An antibody Fv against an actinomycete KaiB domain-containing protein

A glutamate on a strand of the target, a KaiB domain-containing protein from Actinomycetes, lay within reach of both chains of the starting Fv. All structures here were computed, and each change in binding reflects how a model judged the variant's interface, not a measurement.

Target: MSAQRGRREGLWVSTPMTTYSFRLYVVGQTPRSASAASNLRGLCDTYLPGCHEIEVIDAATRPDLAEEERILATPTVIRVAPLPKFRVIGDLSDQGRVARFLGLPGVNAASPDGPER

Starting design: VH: EVQLQESGPSLVKPSQTLSLTCSVTGDSVTSRKWSWIRKFPGNKLEYMGYINYDGDALYHPSLKSRISITRDTSKNQYYLQLNSVTTEDTATYYCASRSGDVWGAGTTVTVSS VL: DIVLTQSPATLSVTPGDSVSLSCRASQSVMDSVHWYQQKSHESPRLLIKYASKLESGIPSRFSGSGSGTDFTLSINSVETEDFGMYFCQQSLYYPRTFGGGTKLEIK

Predicted structure:
Amino acid sequence: MSAQRGRREGLWVSTPMTTYSFRLYVVGQTPRSASAASNLRGLCDTYLPGCHEIEVIDAATRPDLAEEERILATPTVIRVAPLPKFRVIGDLSDQGRVARFLGLPGVNAASPDGPER
Amino acid sequence: EVQLQESGPSLVKPSQTLSLTCSVTGDSVTSRKWSWIRKFPGNKLEYMGYINYDGDALYHPSLKSRISITRDTSKNQYYLQLNSVTTEDTATYYCASRSGDVWGAGTTVTVSS
Amino acid sequence: DIVLTQSPATLSVTPGDSVSLSCRASQSVMDSVHWYQQKSHESPRLLIKYASKLESGIPSRFSGSGSGTDFTLSINSVETEDFGMYFCQQSLYYPRTFGGGTKLEIK
């Protein structure tokens, strides 16, 4: 509503770009864990340039955190924000598949609810 | 403009619970992730934990058994509770946005008998 | 936990000098390193995020570079208000960690 910001049809919108937040669960400081983090970062740079946060949780040192999220296999990525939560288990190298299952914008208009959820 | 202000006791006895409040103005407590960070004597900084958009919190491993971070959306505040304090918990405590662009002024808490 | 090693511990300079502060991570954190300044009796102030992105309101004499394990904060022509502590911080791996700091002081 505020005019100097909404001068033109919604031009003044102080709504920030939505930041997508991800937790990536891995096991150990291994090349496989590093690849998972790199793959997720590459995915986010492609679909969410400037609009993402990634936090890597090592289930080897924090099994309690992995148990709370019922992590059964690694790597697993969870989109923790915006709601609802989405998750993908396993290899993260297929960006199109992972982006679709995480409900990211710009993916072919398959619903975020399309996969099993 | 977003502003943060810590409040709470400056002196706490060993074995007691440290309780601090962060009052948030200029933004909703639910619109960002919010952290508690402390600075020990000797300039060591430690992330204690943060509260997520949905109210879930994640805590530093060394504190997980005795820390709680919660919020009250009606008061636009979030809180730190640290149980069973020792003199090693003496520090300056800051509330901050998780991105680190907004910080409170800090409040010094001494744990002493 | 990711250890961030800052060097030197103390850097004594004259205003007008150009300086570089080092931060080395114990394993790759990609570009997820951020730099803070803390002057006496003040809260930390974010200067640089994601290795090289200058935060709004920070003078252009500050810049950052690096990726992986080696990161640098540079101050071109130090001014008197720049003296204080500088911390690097990584945000990729839980838990987030800070470096031990570099004290920038007047020679």

Numbering runs sequentially along each chain; binder residues carry VH or VL, and unprefixed residues are the target's. The glutamate, E55, paired with VH R98 and hydrogen-bonded to VH Y50. Next to it, V56 formed backbone hydrogen bonds with VL L92 and VL Y94. Salt bridges joined E53 to VH K33, R41 to VL D31, and D64 to VH K64.

Round 1. VH L58P/VL L92F was predicted to impair binding sharply. In CDR-H2, the leucine had only grazed R23, E55 and L65, whereas proline rested on L65. In CDR-L3, phenylalanine kept the V56 contacts and reached A37. These contacts did not explain the loss, though proline may have strained the backbone.

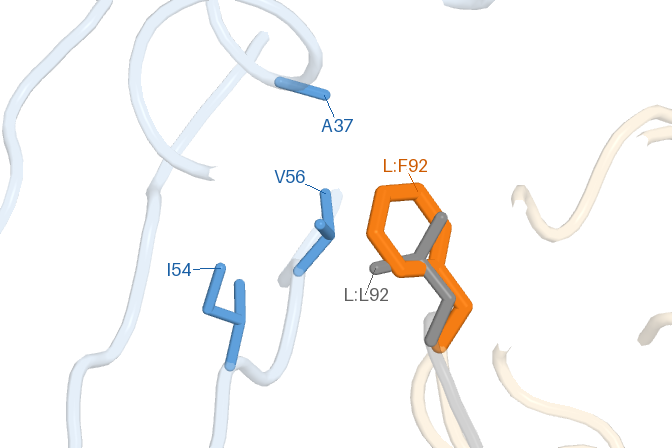
VL L92F near target A37, I54 and V56, with the old side chain gray, the new one orange and target residues blue. Throughout, dashed lines are the polar contacts of just the one model drawn; only those that persist from model to model count as bonds in the text.

Round 2. VH L58N/VL S32K also brought a large predicted loss of binding. The model could not place this variant reliably, so its contacts were unknown. The CDR-L1 serine had been at the edge of R41, where a lysine might be repelled.

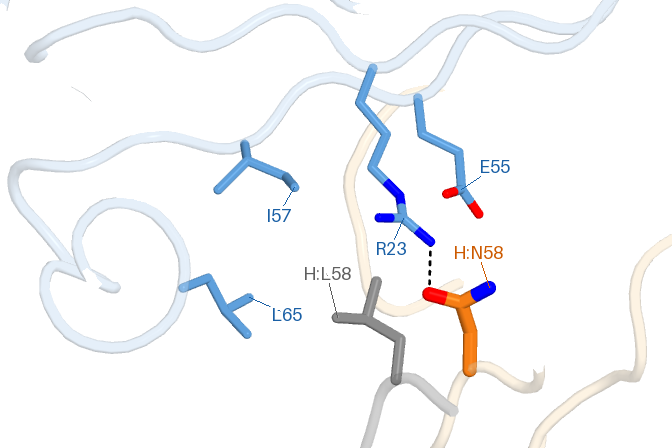
VH L58N beside target R23, E55, I57 and L65.

Round 3. VH K33Q/Y53E was predicted to improve binding and became the running best. In CDR-H1, glutamine kept the hydrogen bond to S21 but gave up the salt bridge to E53. In CDR-H2, the tyrosine had leaned on A81, while glutamate lay against L83. Nearby, VH N52 bonded to the V80 backbone, and VH D54 met L83 and paired with K85. A better-seated CDR-H2 may have outweighed the lost charge pair.

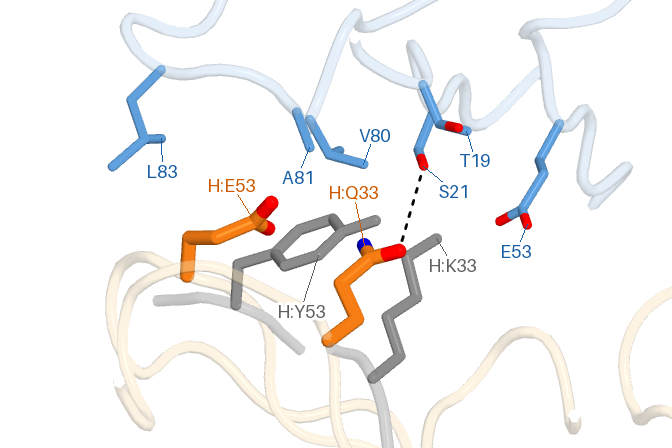
VH K33Q/Y53E among target T19, S21, E53, V80, A81 and L83.

Round 4. Predicted binding improved with VH T30N/VL R96K, and both changes were carried forward. Neither residue at VH 30, in CDR-H1, made a stable target contact. The CDR-L3 arginine had only brushed E53 and E55, but lysine formed a salt bridge with E55. VH R98 gained a hydrogen bond to S21, and VH N52 lost its bond to V80. The new charge pair was a plausible cause, though lysine was not tested alone.

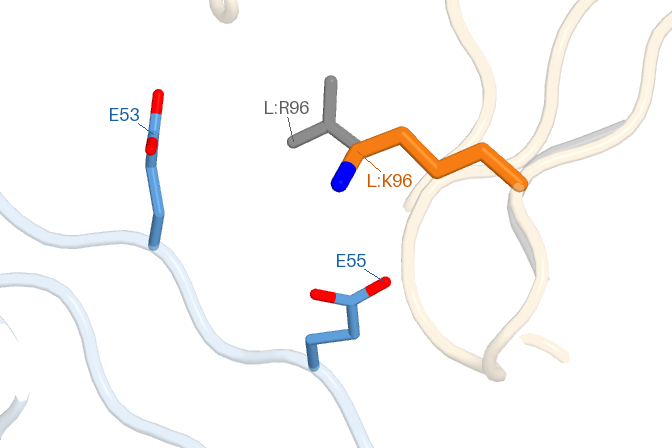
VL R96K with target E53 and E55.

Round 5. VH Y50N/VL L92A was predicted to impair binding severely and gave no dependable complex. The CDR-H2 tyrosine had bonded to E55, and the leucine had covered V56. Both replacements were shorter and may have left gaps along this strand.

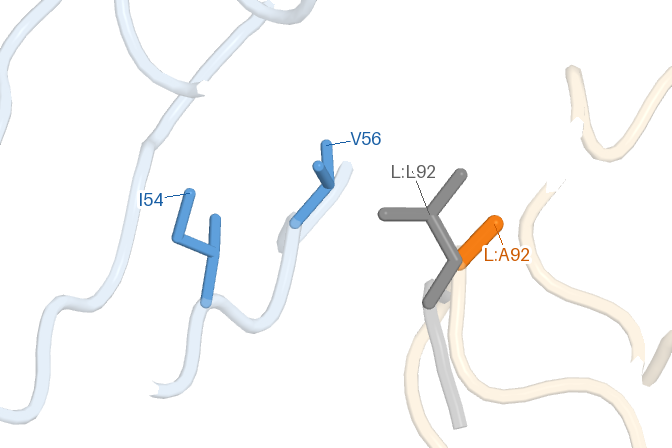
VL L92A next to target I54 and V56.

Round 6. With VH D54S/VL M30R, predicted binding fell steeply, and the pose was uncertain. Serine removed the CDR-H2 charge that had paired with K85. Arginine put a positive charge where the CDR-L1 methionine had lain against R41. Either could have been unfavorable.

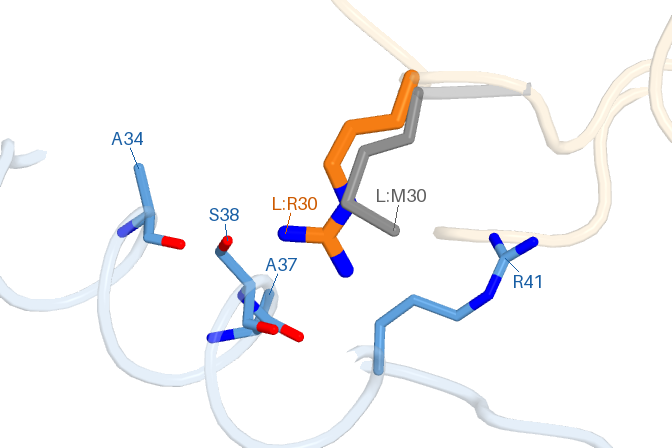
VL M30R, overlaid on the earlier design's pose, near target A34, A37, S38 and R41.

Round 7. VH S99G/VL S91N left predicted binding essentially unchanged and was not kept. In CDR-H3, serine and glycine alike only skimmed E53. In CDR-L3, serine had been marginally close to I54 and E55, and asparagine to I54 alone. Both positions appeared peripheral.

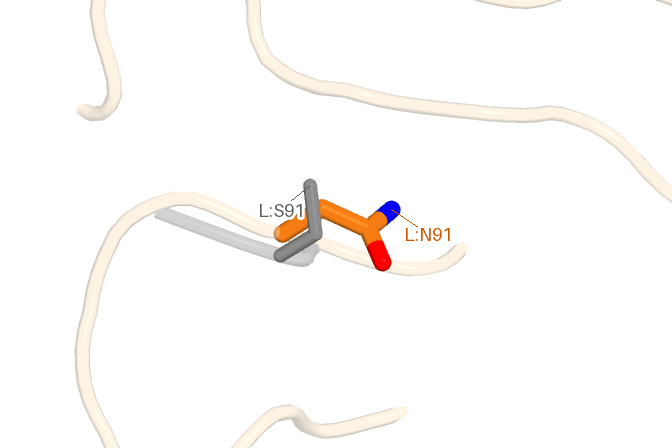
VL S91N, with no target residue near enough to be drawn.

Round 8. VL Y94I/K96Y was predicted to impair binding greatly. Isoleucine kept the V56 backbone bond and contact with E55 and I57, but fell short of R62 and L65. The new tyrosine lay against E55 and hydrogen-bonded to it, replacing the salt bridge. VH D56 also lost its pairing with R23, and VL Y50 its bond to the H52 backbone. Reduced reach and lost charge may both have mattered.

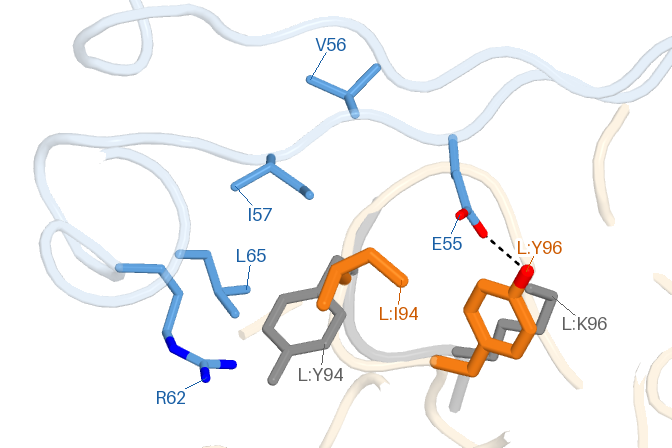
VL Y94I/K96Y facing target E55, V56, I57, R62 and L65.

Round 9. VH R98M/VL L92I had little predicted effect on binding, so the running best stood. In CDR-H3, methionine stayed against E53 but lacked the arginine's bond to S21 and salt bridges to E53 and E55. Isoleucine retained only the backbone bond to V56. VL K49 now paired with E53 and VL K96 pressed against E55, possibly compensating.

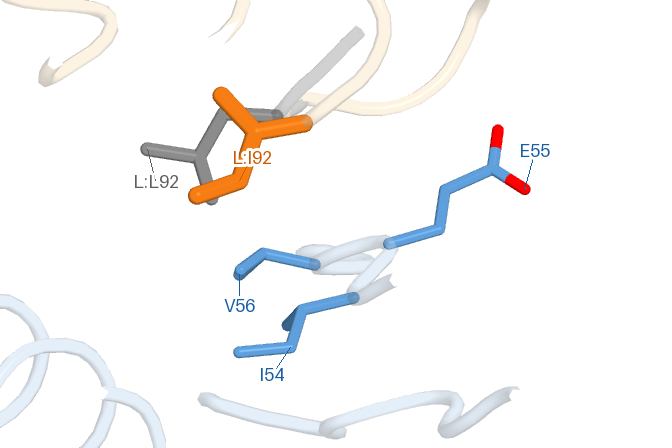
VL L92I alongside target I54, E55 and V56.

Round 10. A large drop in predicted binding followed VH Y50M/VL Y93N, which could not be docked with confidence. Methionine lacked the hydroxyl for bonding to E55, and asparagine removed a CDR-L3 ring from V56. The two effects could not be separated.

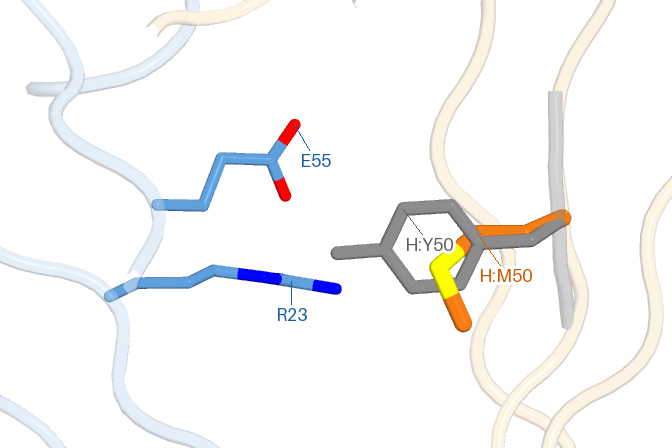
VH Y50M, overlaid on the earlier design's pose, with target R23 and E55.

Round 11. VH Y50E/L58D was predicted to impair binding heavily. Both acids formed salt bridges with R23, while VH D56 lost its own. However, the glutamate sat near E55 in place of a hydrogen-bond donor, and the aspartate approached E68 without the leucine's contact with L65. Repulsion from these target acids probably outweighed the attraction to R23.

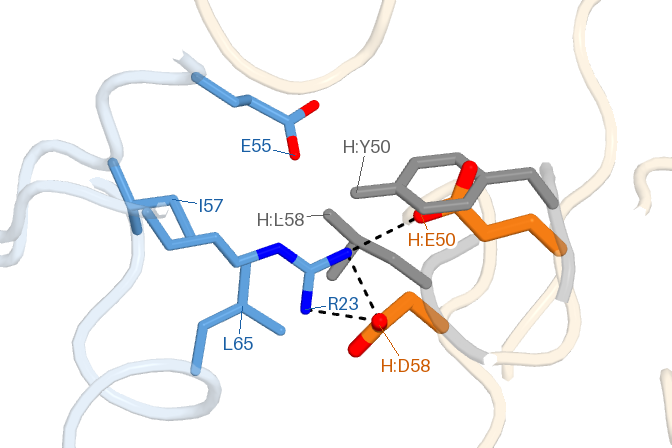
VH Y50E/L58D near target R23, E55, I57 and L65.

Round 12. For VH R98E/VL M30L, the model predicted much weaker binding. Leucine lay against R41 as methionine had. Glutamate lost the arginine's bonds to S21, E53 and E55 and placed a like charge by E53. Since a neutral residue had been tolerated there in round 9, repulsion was the likelier explanation.

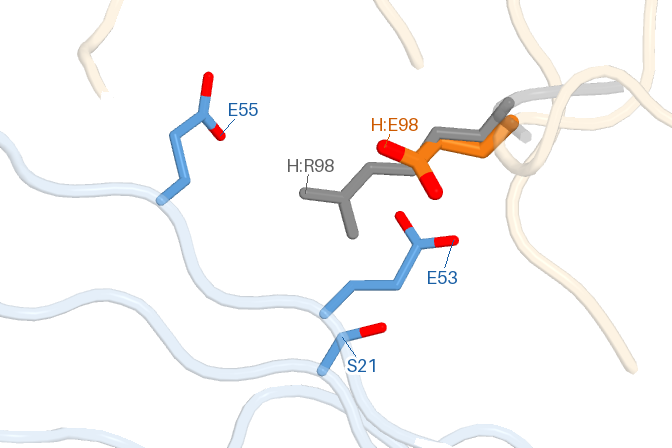
VH R98E with target S21, E53 and E55.

Round 13. VH L58V/VL D31L was predicted to impair binding strongly, and no trustworthy pose emerged. Valine offered less reach toward R23 and L65, which the leucine touched in the running best. In CDR-L1, replacing the aspartate removed the charge that had paired with R41.

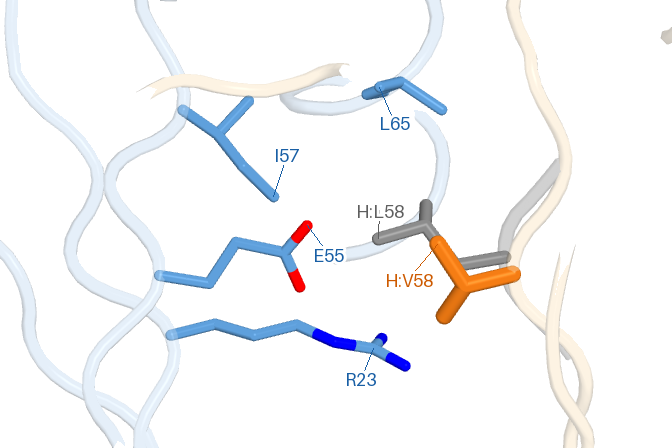
VH L58V, overlaid on the earlier design's pose, by target R23, E55, I57 and L65.

Round 14. Predicted binding was far poorer with VH D54R/VL Y94F. Arginine still met L83 but faced K85 with a like charge, and VH D56 lost its salt bridges to R23 and K85. Phenylalanine kept E55, L65 and the V56 backbone bond but lost I57 and R62. The charge reversal, the missing hydroxyl or both may have been responsible.

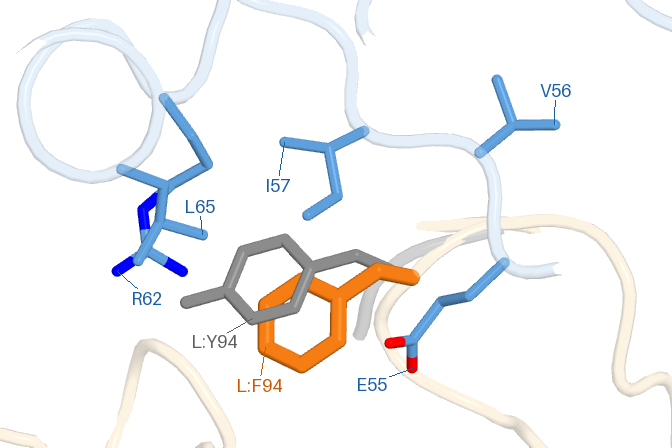
VL Y94F among target E55, V56, I57, R62 and L65.

Round 15. VH E53D/L58F was predicted to impair binding. The glutamate had by now only a faint contact with A81, and aspartate was similarly distant from T19 and A81. Phenylalanine retained R23 but not L65. The salt bridges from VH D54 to K85 and VH D56 to R23 disappeared, suggesting a disturbed CDR-H2.

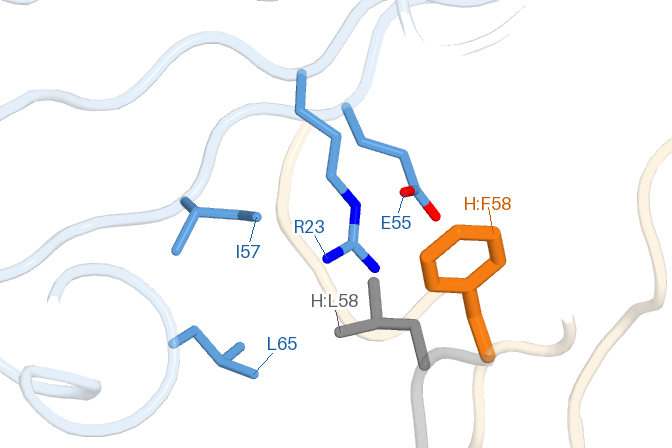
VH L58F near target R23, E55, I57 and L65.

Round 16. VH Y50K/VL K49Y lowered predicted binding. Lysine turned the hydrogen bond with E55 into a salt bridge, and VL 49, in the framework, lost its marginal contact with E53. The pose shifted, detaching VH R98 from S21 and E55, and VL Y50 from H52. The added cation may have competed with an existing partner of E55.

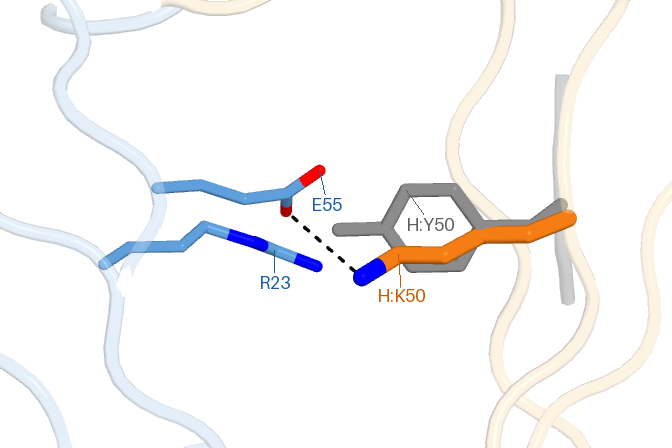
VH Y50K with target R23 and E55.

The best design overall came from round 4 and carried VH T30N/K33Q/Y53E and VL R96K. Its interface was modelled confidently, with predicted binding far better than at the start.

Final design: VH: EVQLQESGPSLVKPSQTLSLTCSVTGDSVNSRQWSWIRKFPGNKLEYMGYINEDGDALYHPSLKSRISITRDTSKNQYYLQLNSVTTEDTATYYCASRSGDVWGAGTTVTVSS VL: DIVLTQSPATLSVTPGDSVSLSCRASQSVMDSVHWYQQKSHESPRLLIKYASKLESGIPSRFSGSGSGTDFTLSINSVETEDFGMYFCQQSLYYPKTFGGGTKLEIK

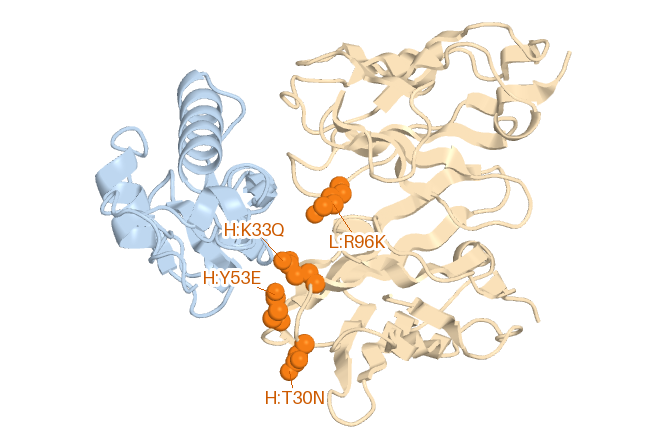
The final complex, with the target pale blue, the binder pale orange and the changed side chains as orange spheres.

Because every round combined changes, preferences at single positions remained inferences. The predictions favored surrounding E55 with a tyrosine hydroxyl at VH 50 and a lysine at VL 96. Arginine at VH 98 served both E53 and E55, although methionine was tolerated. Along the same strand, they favored backbone bonds to V56, a branched aliphatic residue at VL 92, and tyrosines at VL 93 and VL 94, the latter reaching I57, R62 and L65.

Around this core, the predictions favored glutamine at VH 33 for S21, leucine at VH 58 between R23 and L65, and methionine at VL 30 against R41. Aspartates at VH 54, VH 56 and VL 31 suited the basic K85, R23 and R41. They disfavored acids beside E53, E55 or E68, cations beside R41 or K85, and extra salt bridges gained at the expense of existing ones.